The site addressed on this universal stress protein from Desulfarculaceae posed a problem of mixed chemistry. Aromatic and aliphatic side chains lay among charged groups and exposed backbone, so a binder had to cover nonpolar surface without stranding polar atoms away from water.

Target sequence: MAQIKNILYPVDFTEHHAKVLPMVKEMVQKLGASLHTLHVVEDLGHYANFFVPHPSLDKMESDLKSGAQRKMEEFVAKHFADFPGVTAEVVNGDPASEVIKYAQEKNIDLIITATHGRKGLEHAIFGSVAENVVRNSPVPVLTINPYKLK

Starting design, a 93-residue minibinder: EEEEDEEEVIAEVLKRLKKKKKKGHIAVKLIEPLLKELLEHAKDPISEPIIKILVKILKRIADQKDSEKRKEKLKQLVKFLRRLLRILKQLFN

Modelled complex:
Amino acid sequence: MAQIKNILYPVDFTEHHAKVLPMVKEMVQKLGASLHTLHVVEDLGHYANFFVPHPSLDKMESDLKSGAQRKMEEFVAKHFADFPGVTAEVVNGDPASEVIKYAQEKNIDLIITATHGRKGLEHAIFGSVAENVVRNSPVPVLTINPYKLK
Amino acid sequence: EEEEDEEEVIAEVLKRLKKKKKKGHIAVKLIEPLLKELLEHAKDPISEPIIKILVKILKRIADQKDSEKRKEKLKQLVKFLRRLLRILKQLFN
């Protein structure tokens, strides 16, 4: 396997990251890799254009992105204080597509993703975003189920 | 500007929409709990400016005189609110 220099961990700011991050950090440190984290703000969809003037929709999307950027700063301060080299970014788009795009553009060698974004409601195995990333990723994907860790 | 009380405005607009319940009735029933959930976070810095825009959207839908256009806009608003709340829930805390 080629050397793993850049690792991507996508986040959605849910509680499960506290369960997964110790393992992610240990792997990054043992491999001597750089850690990237990414949050994708879903697009609001085009149907809003039928009843929302374009400037108001742009304002909403800008406000949501600004809020997500502040949340990412808070997340990094809370969870990566001991990891000051982390690269953190927020983008708009389709979550799976933007994760894959980021991996290509930033020369990511490994994606680490949680199998669940939300607790309890549906499947024990994969969320739809994680499944799409696993199927379409140009690089290896390591999946971690936060609800089966001890 | 404080206490323009978006909650009261939303309640009034929903009352107007309920009076037209033959058209878009199901969508209004779906919208009300979504708006209630959003209003629980009304003072959050992320949500506050978005709620002001949503109030304007609701007023415009309620003012739509064509009942079929109003019904369709209400259905699109349900989808929009569900996506918006999913995004905001990731940002709350």
């Amino acid at each position: 396997m080629a050397q793993i220099k850049n690792i991507l961990y996508p986040v959605d700011f849910t509680e499960h990251h506290a369960k997964v991050l110790p393992m992610v950090k240990e792997m990054v440190q043992k491999l001597g890799a750089s850690l990237h984290t990414l949050h994708v703000v879903e697009d609001l969809g085009h149907y809003a254009n039928f009843f929302v003037p374009h400037p108001s929709l742009d304002k909403m999307e800008s406000d949501l992105k600004s809020g997500a950027q502040r949340k990412m700063e808070e997340f990094v301060a809370k969870h990566f204080a001991d990891f000051p080299g982390v690269t953190a970014e927020v983008v708009n788009g389709d979550p799976a597509s933007e994760v894959i795009k980021y991996a290509q553009e930033k020369n990511i060698d490994l994606i680490i993703t949680a199998t669940h974004g939300r607790k309890g409601l549906e499947h024990a195995i994969f969320g739809s975003v994680a499944e799409n990333v696993v199927r379409n990723s140009p690089v290896p994907v390591l999946t971690i189920n936060p609800y089966k860790l001890k | 500007e404080e206490e323009e009380d978006e909650e009261e405005v939303i309640a009034e607009v929903l009352k107007r929409l309920k009076k037209k319940k033959k058209k878009g009735h199901i969508a209004v029933k779906l919208i009300e709990p979504l708006l209630k959930e959003l209003l629980e976070h009304a003072k959050d810095p992320i949500s506050e400016p978005i709620i002001k825009i949503l109030v304007k959207i609701l007023k415009r839908i309620a003012d739509q005189k064509d009942s079929e256009k109003r019904k369709e806009k209400l259905k699109q608003l349900v989808k929009f609110l569900r996506r918006l709340l999913r995004i905001l829930k990731q940002l709350f805390n």

All structures and outcomes described here were computed, and none rests on a measured affinity. The binder began with its third and fourth helices against the target. Each round introduced several swaps into the working design, the best binder so far, and was compared with it.

## Round 1

Together, Q76Y, F80W and Q90W were predicted to be harmful. Binder F80 had lain among target L44, Y47, A48, F51 and M60, whereas tryptophan kept only L44 and M60, perhaps because its larger ring fitted poorly. Y76 lost target F51, and W90 merely retained target H39. The swaps were discarded.

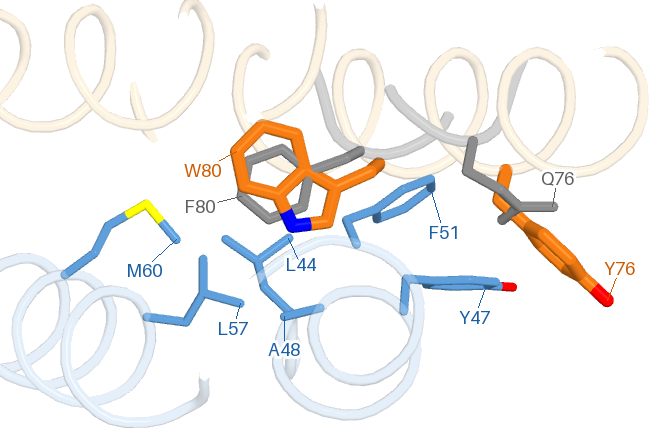
F80W and Q76Y are shown near target L44, Y47, F51 and M60, with old side chains gray, new ones orange and target residues blue. Dashes in these pictures mark polar contacts in a single prediction; only those that persist from model to model count as bonds in the text.

## Round 2

The variant carrying L54A, Q76R, L88M and L91Q was inferior by the score and was dropped. Alanine no longer reached target M60, and M88 only grazed target L64. Q91 gave up target F13 but hydrogen-bonded to the L64 backbone, while R76 added target F50. These gains apparently could not repay the lost nonpolar packing.

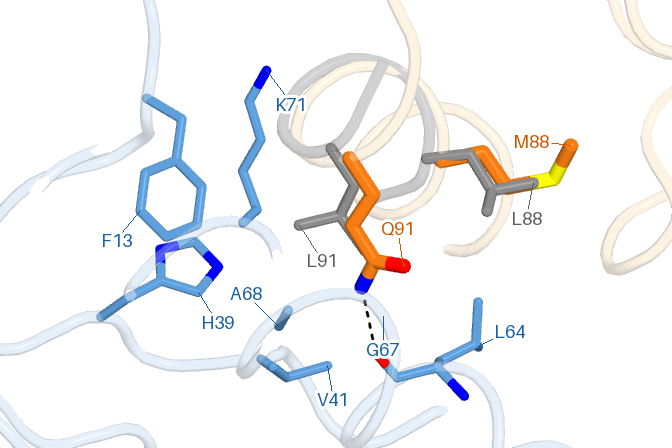
L91Q and L88M are shown with target F13, L64, G67 and A68.

## Round 3

K79L with I87F was expected to reduce affinity sharply, and neither was kept. Binder K79 had rested on target Y47, and I87 among target V41, E42, L44 and L64. The ring may have been too bulky there, but the variant had no reliable pose in which to examine this.

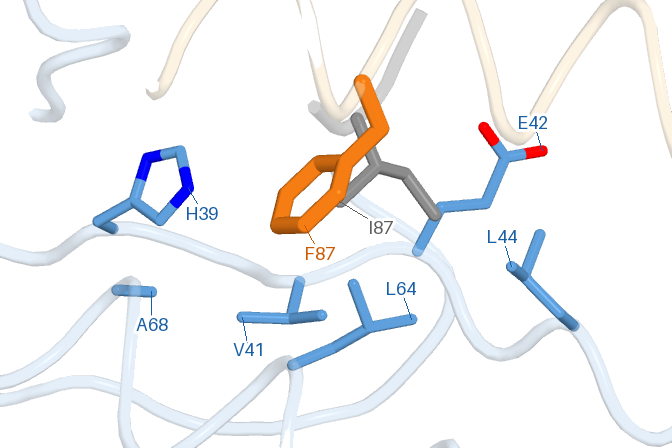
I87F is shown with target V41, E42, L44 and L64.

## Round 4

I46G, I87E and N93S were computed to be unfavorable and were set aside. E87 hydrogen-bonded to the backbone of target E42, but lost L44 and L64 and brought its negative charge close to that of E42, a likely source of repulsion. Glycine gave up target G67, and S93 lacked the earlier backbone hydrogen bond with target K71.

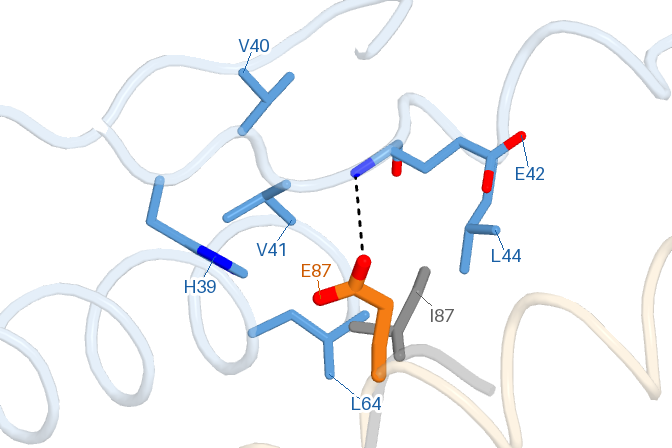
I87E is shown beside target V41, E42, L44 and L64.

## Round 5

The combination of K52E, I57F and Q76M was predicted to improve binding. Where lysine had made no lasting contact, E52 hydrogen-bonded to target S56. Binder position 57 exchanged target V52 for A48 while keeping F51, now ring against ring, and M76 moved from target F51 to Y47. The new bond and the aromatic packing were both plausible contributors. All three swaps entered the working design.

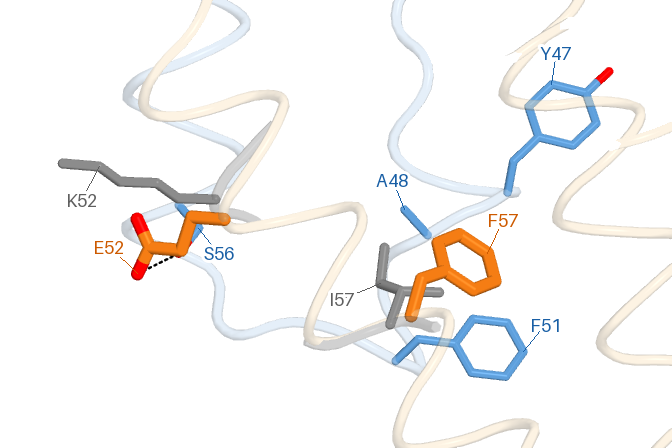
I57F and K52E are shown with target A48, F51 and S56, the old binder laid onto the new pose.

## Round 6

I53M, F57W, L84A and Q90M were predicted to impair binding severely and were rejected. Binder L84 had covered target L44 and M60, but alanine scarcely reached L44, probably leaving a gap. Binder R60 also lost its hydrogen bonds to the backbone of target F50 and F51. M53 traded target V52 for H54, W57 gained no partners, and M90 settled on target D12.

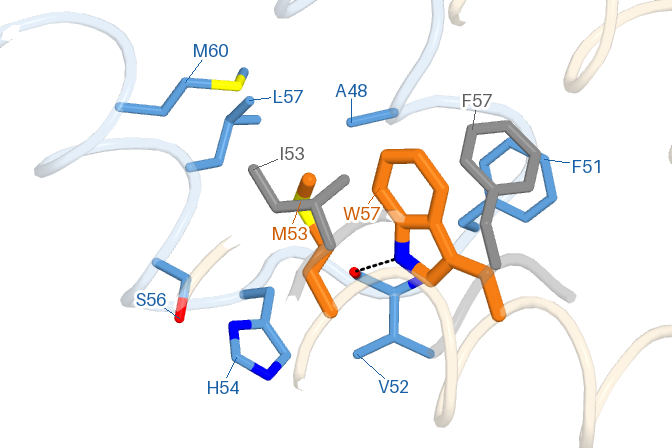
I53M and F57W are shown among target A48, F51, V52, H54, L57 and M60.

## Round 7

Introducing E52D, R60M and L91F gave a design inferior by the score, so the working design stood. Aspartate, one carbon shorter than glutamate, lost the bond to target S56. Methionine still touched target F51 but could not replace arginine as a donor to the loop backbone. F91 traded target F13 for G67. The missing hydrogen bonds offered the simplest explanation.

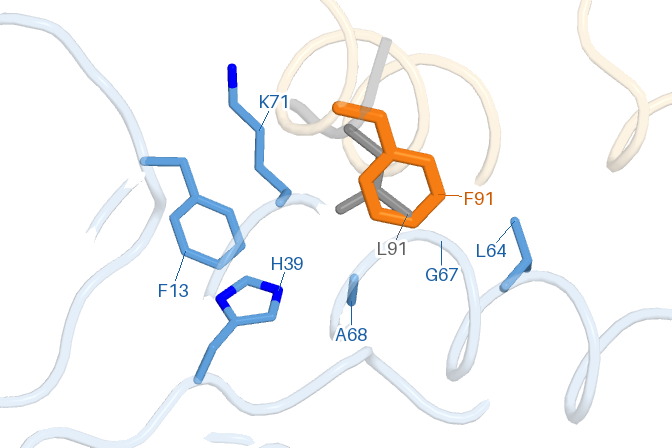
L91F is shown with target F13, L64, G67 and A68.

## Round 8

L14I, I51M, R60Q and L91I were expected to enhance affinity, and all were carried forward. Q60 packed against target F51 and V52 and hydrogen-bonded to the V52 backbone, so a neutral amide could evidently engage this loop too. I91 met target L64, G67 and A68, as phenylalanine had, so that shift alone did not explain the gain. Binder positions 14 and 51 made no persistent target contact before or after.

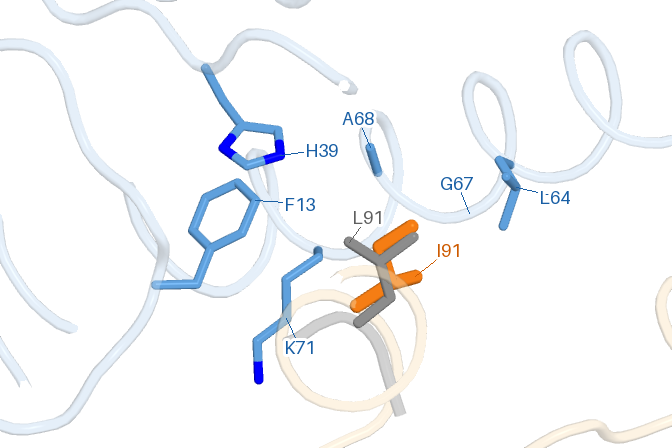
L91I is shown with target F13, L64, G67 and A68.

## Round 9

Q60F, M76L and I87Y were computed to be strongly unfavorable and were not retained. F60 stayed on target F51 but lost V52 and its backbone bond, while L76 left target F50. Of isoleucine's partners, Y87 kept only target V41. As in round 3, a ring at binder position 87 accompanied a large setback, suggesting limited room.

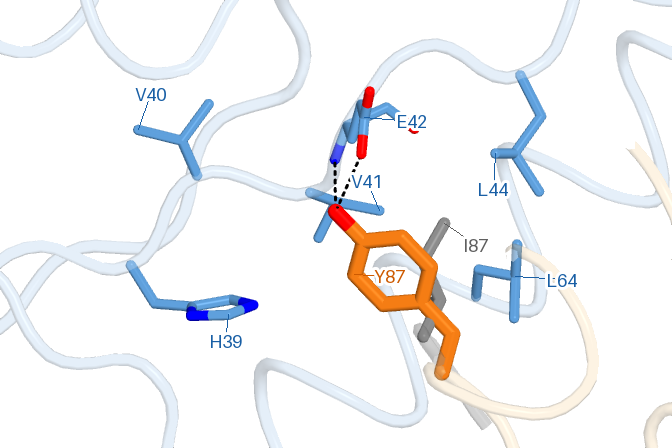
I87Y is shown with target V41, E42, L44 and L64.

## Round 10

A large loss of affinity was predicted for I46E, I50M, I53T and L77A, which were discarded. Binder I53 had spanned target S56, L57 and M60, but the smaller, polar threonine held only M60. E46 exchanged packing on target D63 and L64 for a salt bridge with R70. Although M50 added target L64 and A77 met target F51, the hold on the target helix seemed to have loosened, and binder P49 and E52 lost their contacts there.

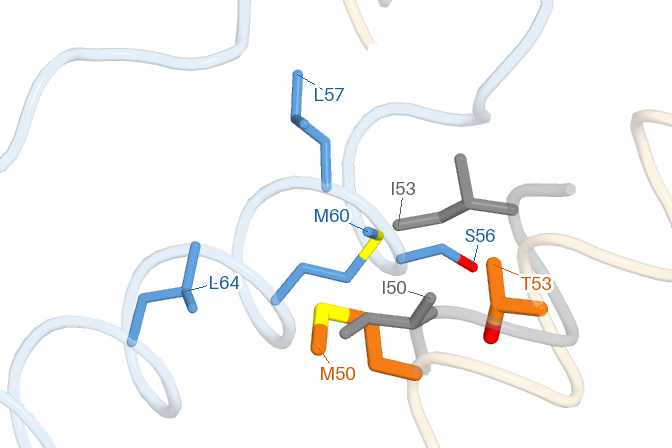
I53T and I50M are shown against target S56, L57, M60 and L64.

## Round 11

The set K56M, I61T, R83Y and R86K proved far inferior by the score and was abandoned. Binder R83 had formed a salt bridge with target E42 and a hydrogen bond with Y47. Tyrosine lost both, although it packed in the same area and bonded to the E42 backbone. T61 largely withdrew from target F51, K86 made no stable contact, and M56 stayed on target H54. No single loss could be blamed.

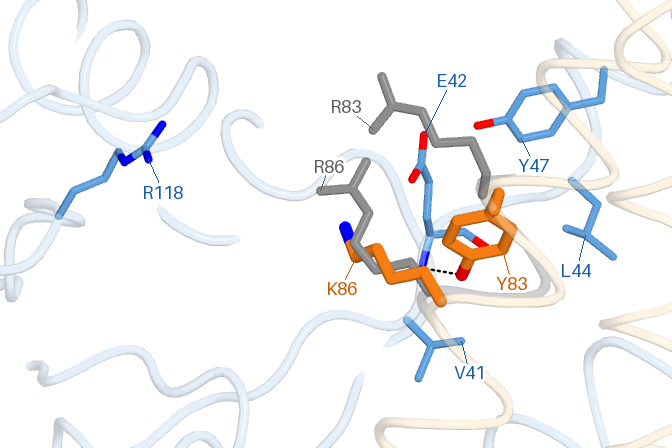
R83Y and R86K are shown near target E42, L44 and Y47.

## Round 12

F80T and I87S were predicted to be very harmful and were not adopted. Threonine only brushed target L44 and Y47 and lost L57 and M60, while serine retained L64 alone. Shrinking both side chains to small alcohols probably left the nonpolar surface around target L44 uncovered.

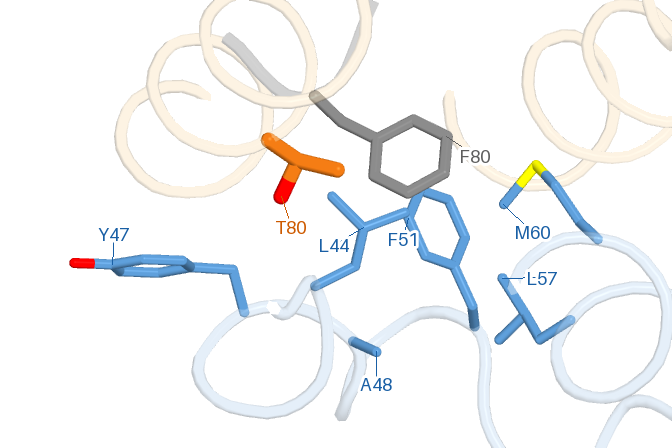
F80T is shown with target L44, Y47, L57 and M60.

## Round 13

P49I with R83L was predicted to be harmless but no better, leaving the working design unchanged. L83 packed on target E42, L44 and Y47 without arginine's polar bonds, which suggested that the salt bridge was dispensable. I49 added target S56 to K59 and M60, though binder E52 lost its bond to S56.

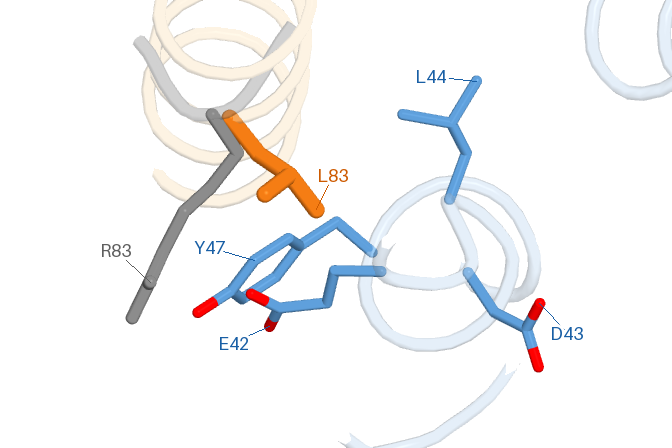
R83L is shown beside target E42, L44 and Y47.

## Round 14

F80M, I87N and N93G were computed to be roughly neutral and were not taken up. M80 kept target L44 and Y47 and gained A48, while losing L57 and M60. N87 retained target E42 and L64 and hydrogen-bonded to the E42 backbone, as glutamate had, but without a repelling charge. The loss of target K71 by G93 carried no evident cost.

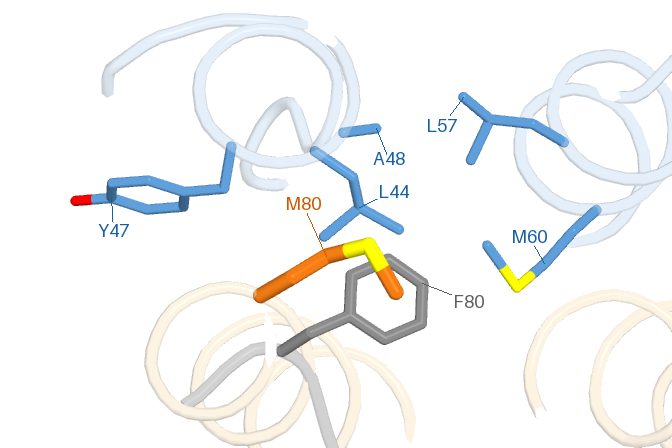
F80M is shown among target L44, Y47, A48, L57 and M60.

## Round 15

P49M and R83V were superior by the score, and both joined the working design. M49 added target S56 to proline's contacts with K59 and M60, and V83 replaced arginine's polar bonds with compact packing on target E42, L44 and Y47. Round 13 had produced the same partners without a gain. The difference may have lain in finer fit, or in the survival here of the bond from binder E52 to target S56.

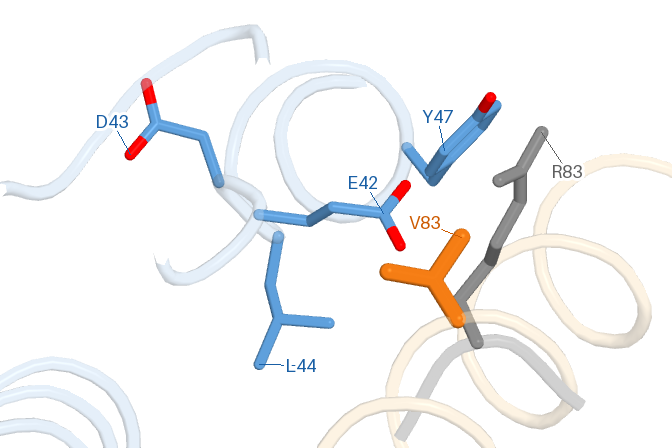
R83V is shown beside target E42, L44 and Y47.

## Round 16

K73M, K79M and F80M left predicted affinity about level and were not kept. M73 remained on target F51 without lysine's bond to the F50 backbone, and M79 stayed on target Y47, a contact presumably made by the hydrocarbon part of lysine. M80 held target L44 and A48 and exchanged L57 for Y47, again standing in for phenylalanine.

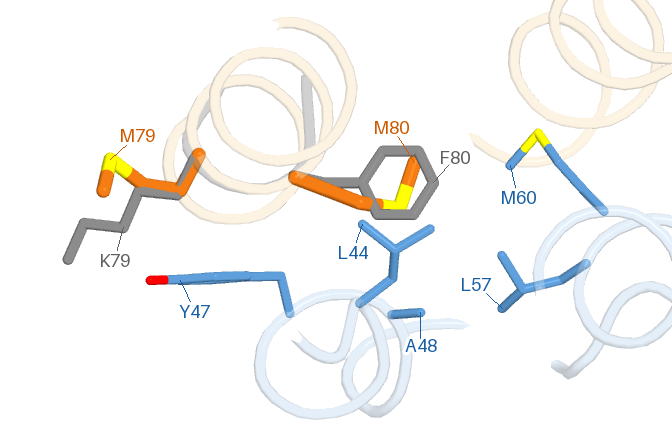
F80M and K79M are shown with target L44, Y47, A48 and L57.

## Round 17

No appreciable change in binding was predicted for I46L, E72L and K79M, and the working design remained. L46 kept target M60 and traded D63 for L64, while L72 and M79 preserved the contacts with target F50 and Y47. Added hydrophobicity at these edges appeared to bring little.

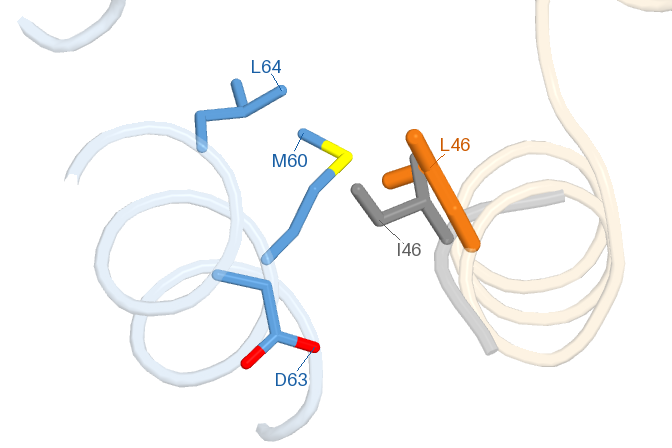
I46L is shown with target M60, D63 and L64.

## Round 18

I53F, V83I, Q90T and N93R were expected to reduce affinity greatly and were rejected. F53 and I83 kept their predecessors' partners, T90 moved from target H39 to F13, and R93 formed a backbone hydrogen bond with target K71. These contacts hardly explained so large a loss. However, binder M49 and E52 both lost target S56, so the ring at position 53 may have disturbed its neighbors.

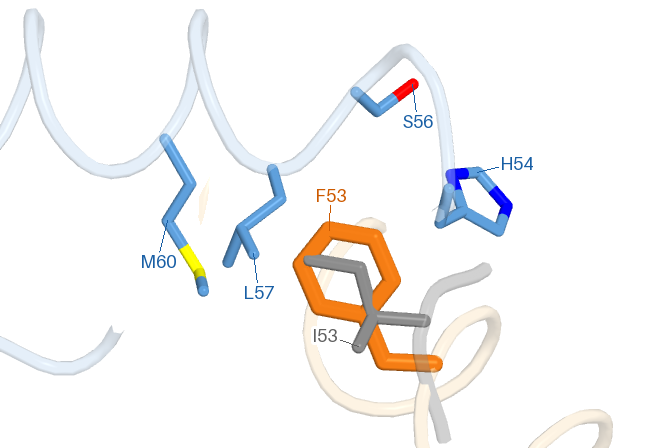
I53F is shown against target H54, S56, L57 and M60.

## The final design and the preferences of the site

The best design overall came from round 15 and combined the swaps of rounds 5, 8 and 15. It was far superior to the start by the score, and its interface was predicted with confidence.

Final design: EEEEDEEEVIAEVIKRLKKKKKKGHIAVKLIEPLLKELLEHAKDPISEMIMEILVKFLKQIADQKDSEKRKEKLKMLVKFLRVLLRILKQIFN

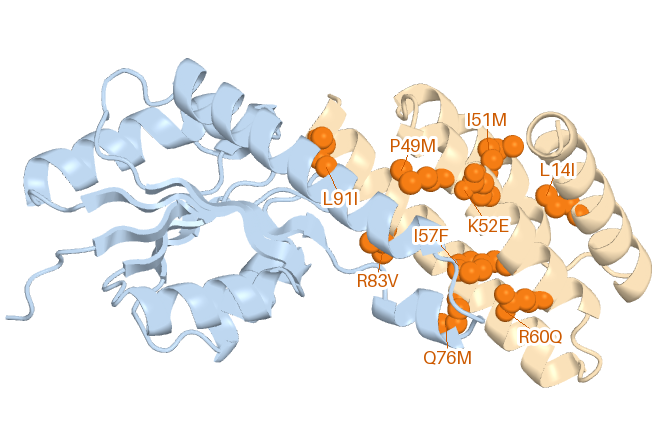
The final complex is shown with the target pale blue, the binder pale orange and side chains that differ from the start as orange spheres.

Because swaps always came in groups, preferences at single positions remained inferences. On the binder's fourth helix, the predictions favored nonpolar cover around target L44, supplied by valine at 83, leucine at 84, isoleucine at 87 and phenylalanine at 80. Methionine at 80 and asparagine at 87 were tolerated. Isoleucine at 91 suited target L64, G67 and A68.

On the third helix, they favored methionine at 49 and isoleucine at 53 against target M60, with phenylalanine at 57 and isoleucine at 61 against target F51. The preferred polar groups were glutamate at 52, reaching target S56, and glutamine at 60, reaching the V52 backbone.

The predictions argued against rings, serine or a negative charge at binder position 87, tryptophan or threonine at 80, and side chains at 60 unable to hydrogen-bond. Shortening the leucine at 84 also appeared costly, and every replacement tried for binder I53 accompanied a large predicted loss.